# A nanobody against uroporphyrinogen-III C-methyltransferase

The target is uroporphyrinogen-III C-methyltransferase from Betaproteobacteria.

Target sequence: MASETPAVGSVCIVGAGPGPADLMTLRALNRLQQAQVVVHDRLIAEDVLALIPATARRVYVGKALGHHAVPQEEIHALLVAHARQGLRVVRLKGGDPFVFGRGGEEVLALQAAGIAFEVVPGVTAASGCSAAAGIPLTHRHLAASCVFLPGHLADAQASHDWQALARAGQTLVFYMGVQRLAQIAQALIAHGLPPDTPAAIVQDGTRPTQRVLAHPLRLLVEIAPPYGPRPGLLIVGETVRLSPSYEENAHV

Starting nanobody, numbered sequentially along the chain: EVQLQASGGGLVQPGGSLRLSCAASGITLSRQFVSWYRQAPGKQREVVATIFPSGSTAYQDSVEGRFTISRDMAKNTVYLQMNSLKPEDTAVYFCNALNVNEPPSDYWGQGTQVTVSS

All structures and binding outcomes here are computed predictions, not laboratory measurements.

## Trial 1: Ser54 to alanine, Leu98 to methionine

The variant with alanine in place of Ser54 and methionine in place of Leu98, modelled with the target, is seemingly a far weaker binder than the starting design, which remains the incumbent.

In CDR2, Ser54 rests against target Pro71 and hydrogen-bonds to target Glu74 through both backbone and side chain. In CDR3, Leu98 only grazes target Leu78, Ala81, His82 and Gln85. The variant has no reliable pose. Losing the serine hydroxyl is a plausible cause, but the methionine may also contribute.

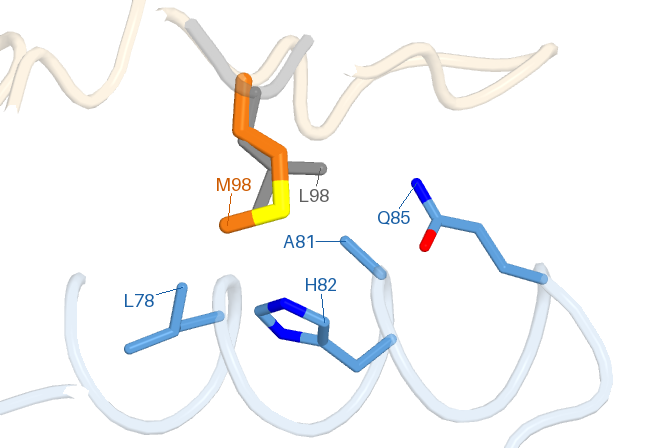
Methionine in place of Leu98 near target Leu78, Ala81, His82 and Gln85, with the old side chain gray, the new one orange and target residues blue. Only one of the repeated predictions is pictured each time, with dashes for its possible hydrogen bonds; some don't hold up in repeat predictions, and the text doesn't count them.

## Trial 2: Pro104 to valine

Against the incumbent, valine in place of Pro104 is predicted to bind more strongly, and is carried forward.

This CDR3 proline lies against the target helix at Ala81, Arg84 and Gln85. Valine keeps Ala81 and Gln85, while elsewhere binder Pro53 loses touch with target Glu74. The contacts do not explain the gain, though removing the proline ring may let the loop settle more comfortably.

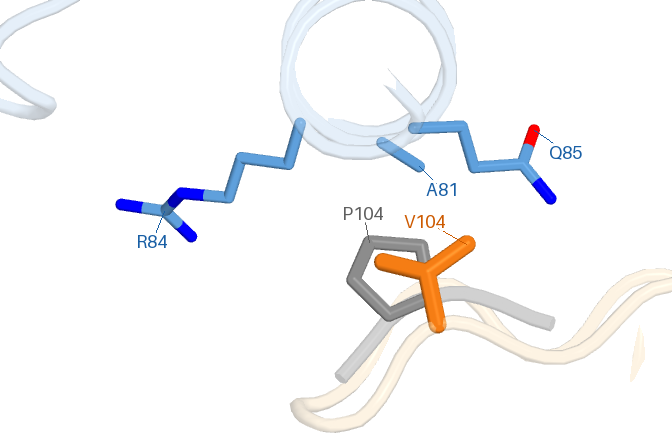
Valine in place of Pro104, with target Ala81, Arg84 and Gln85.

## Trial 3: Phe33 to glutamine

The expectation is that glutamine in place of Phe33 greatly weakens binding.

The CDR1 phenylalanine presses against target Glu74 and Leu78, and with glutamine no convincing pose emerges. A flexible, polar amide is probably a poor substitute for an aromatic face over a leucine.

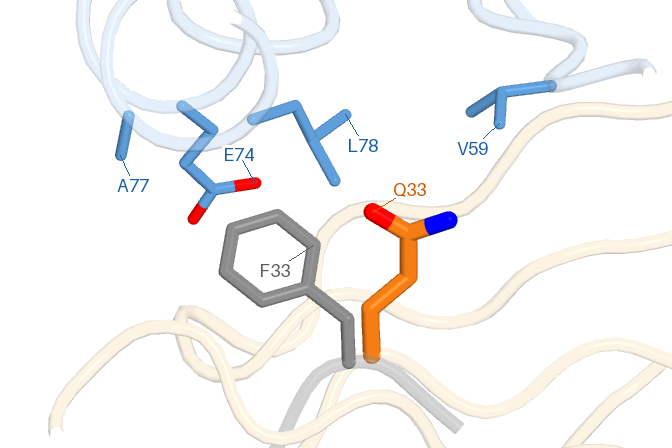
Glutamine in place of Phe33, with target Val59, Glu74, Ala77 and Leu78.

## Trial 4: Phe52 to leucine, Ser56 to phenylalanine

With leucine in place of Phe52 and phenylalanine in place of Ser56, the modelled nanobody appears to be a much weaker binder.

Both positions are in CDR2. Phe52 covers target Val61, Val70 and Glu74, and Ser56 also meets Val70. The variant cannot be placed with confidence. Leucine may underfill the space at 52, or the new ring may crowd the target loop; the trial does not separate these possibilities.

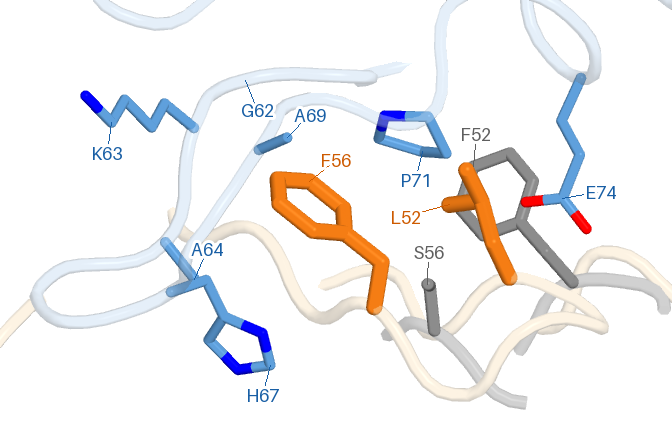
Leucine in place of Phe52 and phenylalanine in place of Ser56, with target residues including His67, Ala69, Pro71 and Glu74.

## Trial 5: Asn96 to serine, Leu98 to aspartate

Compared with the incumbent, serine in place of Asn96 with aspartate in place of Leu98 gives far weaker predicted binding.

Asn96, at the base of CDR3, hydrogen-bonds to target Arg57, while Leu98 brushes target Leu78 and His82. The variant's pose is uncertain. Serine may be too short to reach the arginine, and aspartate would bring a charge, costly to strip of water, next to a nonpolar side chain.

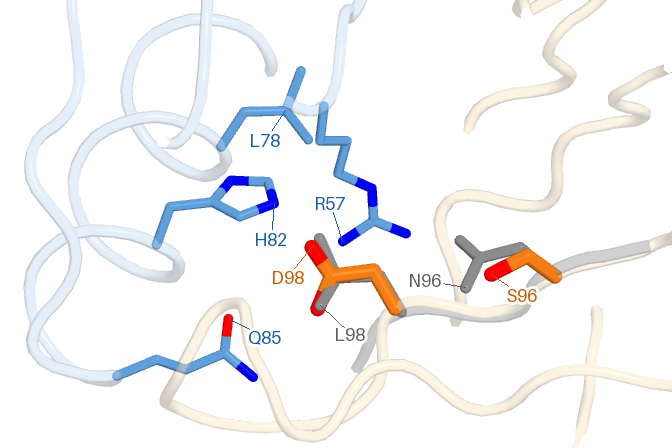
Serine in place of Asn96 and aspartate in place of Leu98, laid onto the incumbent's pose beside target Arg57, Leu78, His82 and Gln85.

## Trial 6: Ser56 to isoleucine, Tyr59 to phenylalanine

Isoleucine in place of Ser56, together with phenylalanine in place of Tyr59, is expected to leave binding about the same. The incumbent stays.

Where serine meets target Val70, isoleucine also reaches His68 and Pro71. The ring at CDR2 position 59 shifts from target His67 to Ala64. Position 56 seems able to hold a larger aliphatic group, but the wider contact brings no net gain in this pairing.

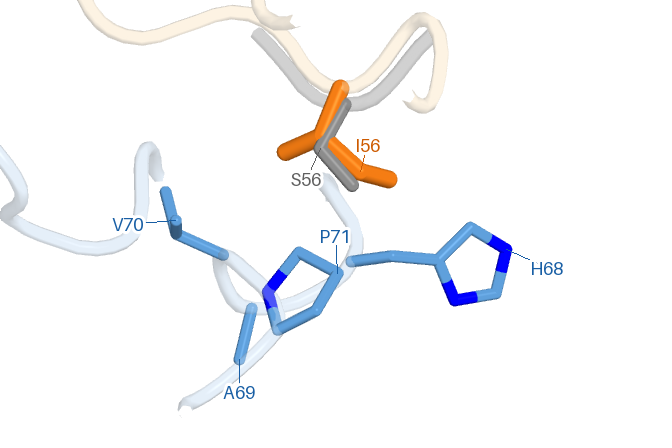
Isoleucine in place of Ser56, with target His68, Ala69, Val70 and Pro71.

## Trial 7: Tyr59 to tryptophan, Leu98 to isoleucine

The variant carrying tryptophan in place of Tyr59 and isoleucine in place of Leu98 is, as modelled, a far weaker binder.

Residue 59 trades target His67 for Ala64 and gains a backbone hydrogen bond to target Tyr60. Ile98 only skims target Arg57, Ala81 and His82, and no longer meets Leu78. In the framework, Tyr37 and Val47 gain contact with target Arg57 and Arg58 respectively. However, Gln44 loses its hydrogen bond to Arg58, and Glu64 loses its hold on target Ala64 and the Leu65 backbone. These scattered shifts suggest a reseated interface, without revealing which change is responsible.

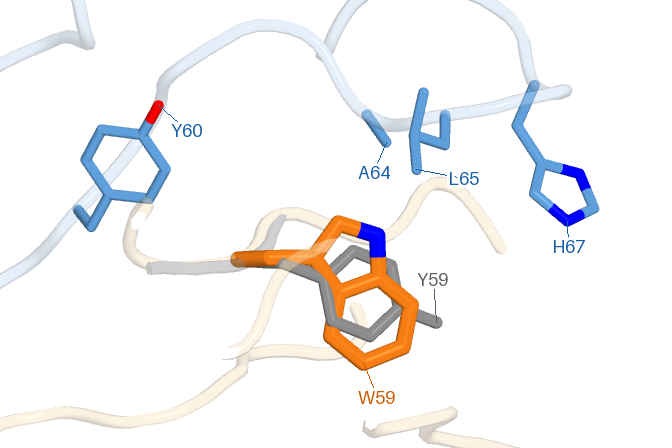
Tryptophan in place of Tyr59, with target Tyr60, Ala64, Leu65 and His67.

## Trial 8: Phe52 to glutamine, Asn96 to serine

Set against the incumbent, glutamine in place of Phe52 with serine in place of Asn96 is computed to bind far more weakly.

No dependable pose is found. The pair removes both the ring covering target Val61, Val70 and Glu74 and the amide bonded to target Arg57. Glutamine seems ill suited to the valines, although serine's share of the loss is unknown.

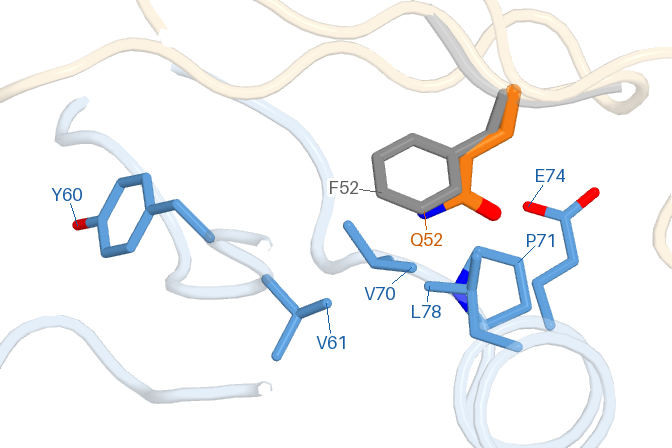
Glutamine in place of Phe52, laid onto the incumbent's pose near target Val61, Val70, Glu74 and Leu78.

## Trial 9: Val100 to threonine, Asp106 to glutamate

The prediction is that threonine in place of Val100, with glutamate in place of Asp106, strengthens binding. Both CDR3 changes join the incumbent.

Threonine, similar in shape to valine, keeps the contacts with target Ala77 and Ala81. Glutamate preserves the salt bridge to target Arg57 and, being longer than aspartate, also hydrogen-bonds to target Gln85. Elsewhere, binder Phe52 reaches target Leu78, and Tyr37 settles against Arg57, while the hydrogen bonds from Tyr37 to the target's Arg58 backbone and from Asn96 to Arg57 disappear. Glutamate's reach is an attractive explanation, but neither change is tested alone.

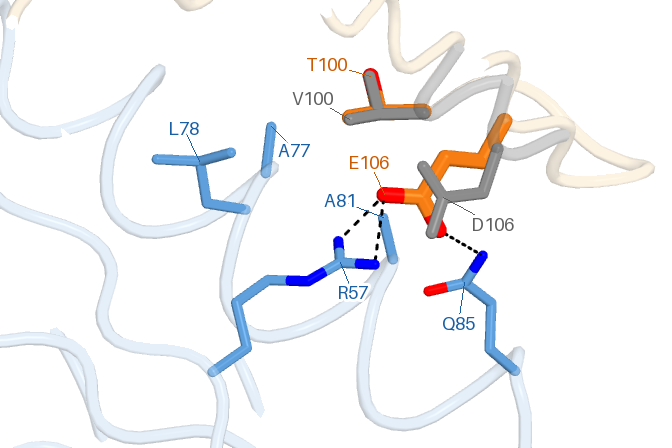
Threonine in place of Val100 and glutamate in place of Asp106, with target Arg57, Ala77, Leu78, Ala81 and Gln85.

## Trial 10: Leu98 to asparagine

Modelled in complex with the target, the variant with asparagine in place of Leu98 looks a much weaker binder.

Leucine makes only glancing contact with target Leu78, Ala81, His82 and Gln85, yet this lone change leaves no reliable pose. Light contact therefore does not make a residue dispensable. Methionine, aspartate and isoleucine also fared badly, albeit alongside other changes, so leucine's particular shape may matter, perhaps in supporting CDR3.

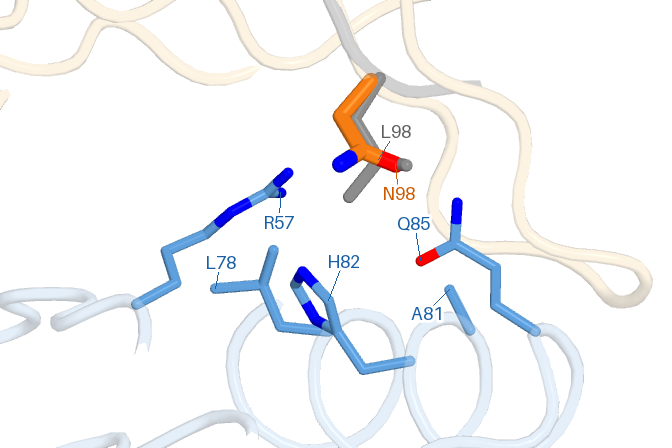
Asparagine in place of Leu98, laid onto the incumbent's pose near target Leu78, Ala81, His82 and Gln85.

## Trial 11: Phe52 to tryptophan, Asn101 to serine

Relative to the incumbent, tryptophan in place of Phe52 with serine in place of Asn101 gives stronger predicted binding, and both are kept.

Tryptophan retains phenylalanine's contacts with target Val61, Val70, Glu74 and Leu78, and extends to Val59 and Ile75. Binder Leu98 now sits more firmly on target His82, while Phe33 loses target Ala77. Neither residue at CDR3 position 101 touches the target consistently. The larger ring probably fills this mostly hydrophobic patch better, though an indirect effect of serine cannot be excluded.

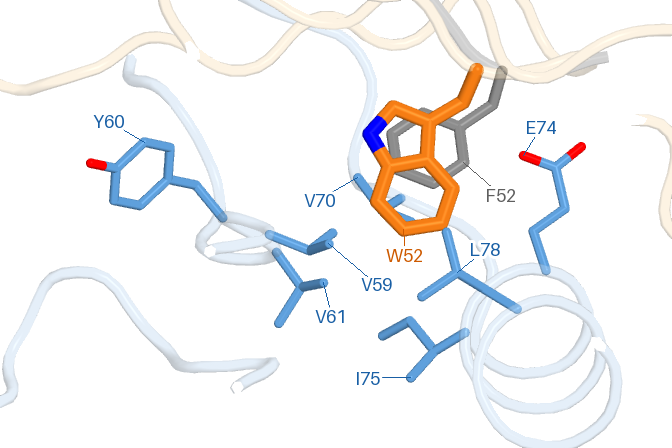
Tryptophan in place of Phe52, with target Val59, Val61, Val70, Glu74, Ile75 and Leu78.

## Trial 12: Phe33 to glutamine, Pro53 to threonine

Glutamine in place of Phe33, combined with threonine in place of Pro53, is expected to weaken binding sharply.

Phe33 lies against target Glu74 and Leu78, and Pro53 in CDR2 also meets Glu74. The variant has no well-defined pose. Since Gln33 alone had a similar effect earlier, little can be inferred about threonine.

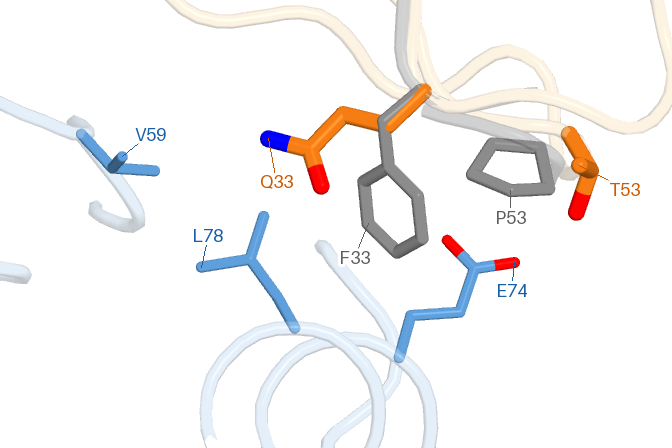
Glutamine in place of Phe33 and threonine in place of Pro53, laid onto the incumbent's pose beside target Val59, Glu74 and Leu78.

## Trial 13: Ala58 to asparagine, Tyr59 to valine

The modelled variant with asparagine in place of Ala58 and valine in place of Tyr59 is seemingly a weaker binder.

In CDR2, asparagine keeps alanine's contact with target Tyr60 and adds a hydrogen bond to the backbone of target Gly62. Residue 59 grazes Tyr60 before and after, and binder Gln44 loses target Thr55. The contacts do not clearly explain the decline; a new hydrogen bond may simply fail to repay the water it displaces.

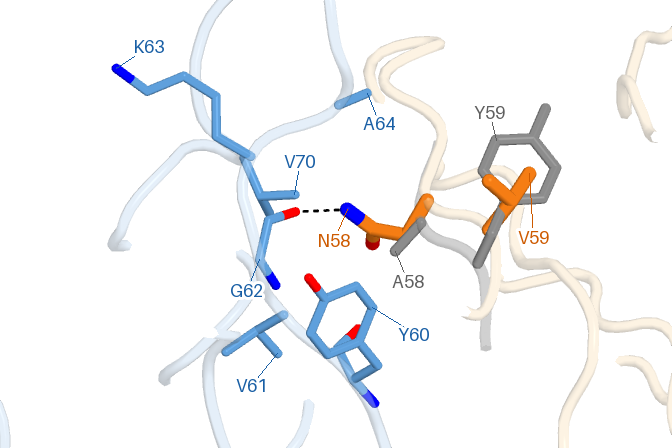
Asparagine in place of Ala58 and valine in place of Tyr59, with target residues including Tyr60, Val61 and Gly62.

## Trial 14: Phe33 to glutamine, Val104 to proline

Beside the incumbent, glutamine in place of Phe33 with proline in place of Val104 is predicted to bind far more weakly.

The nanobody adopts a different pose. Residue 33 leaves target Glu74 and Leu78 and merely brushes His67 and His68. Proline makes no lasting contact, whereas valine meets target Ala81, Arg84 and Gln85. Each residue was the poorer choice in an earlier single change, so both may contribute.

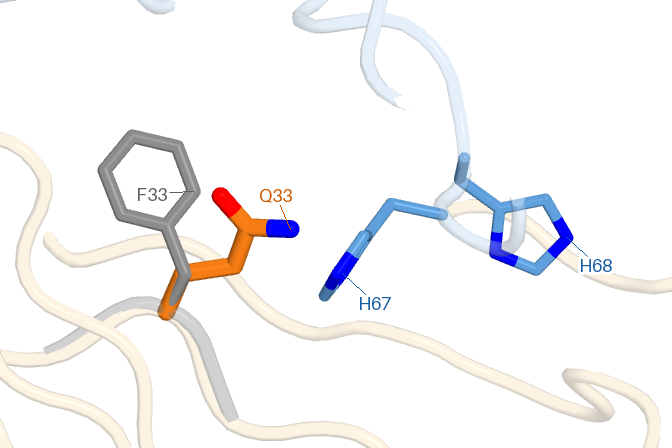
Glutamine in place of Phe33 near target His67 and His68, with the incumbent laid onto the variant's pose.

## Trial 15: Phe33 to glutamine, Ala58 to asparagine

The expectation is that glutamine in place of Phe33, with asparagine in place of Ala58, weakens binding.

Gln33 gives up the ring's close fit against target Glu74 and Leu78 for slight contact with Val59 and Leu78. Asn58 touches target Tyr60 and now Val61, and again bonds to the Gly62 backbone. Binder Gln44, Val47 and Trp52 lose target Thr55, Tyr60 and Ile75 respectively. The added polar bond apparently does not offset the poorer packing.

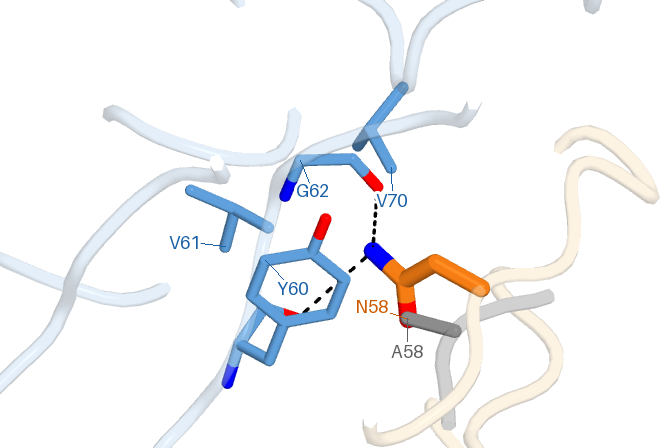
Asparagine in place of Ala58, with target Tyr60, Val61, Gly62 and Val70.

## The final design

The best design is the incumbent from trial 11, carrying Trp52, Thr100, Ser101, Val104 and Glu106. It is predicted to bind far more strongly than the start, with moderate confidence in the modelled interface.

Final sequence: EVQLQASGGGLVQPGGSLRLSCAASGITLSRQFVSWYRQAPGKQREVVATIWPSGSTAYQDSVEGRFTISRDMAKNTVYLQMNSLKPEDTAVYFCNALNTSEPVSEYWGQGTQVTVSS

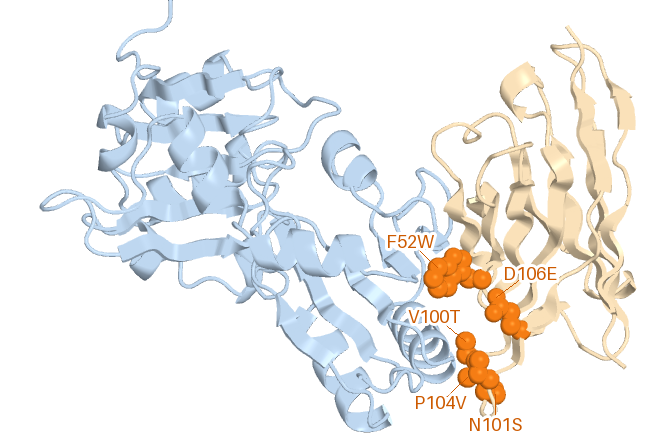
The final complex, with the target pale blue, the nanobody pale orange and side chains that differ from the start as orange spheres.

## What this target wants from a binder

The predictions favor aromatic cover where the target's strand, loop and helix meet: tryptophan at binder position 52 over target Val59, Val61, Val70, Ile75 and Leu78, and phenylalanine at 33 against Glu74 and Leu78. Nearby, the favored design keeps Ser54 hydrogen-bonded to target Glu74 and a small Ala58 against target Tyr60.

Along the helix, the predictions favor leucine at 98, valine over proline at 104, and threonine at 100 paired with glutamate at 106. Acidic binder residues meet the target's arginines: Glu106 with Arg57, Glu102 with Arg84, and Asp61 and Glu64 with Arg42.

They argue against glutamine at 33 and against replacing Leu98. Less certainly, because the changes came in pairs, they disfavor nonaromatic residues at 52, alanine at 54, serine at 96 and asparagine at 58.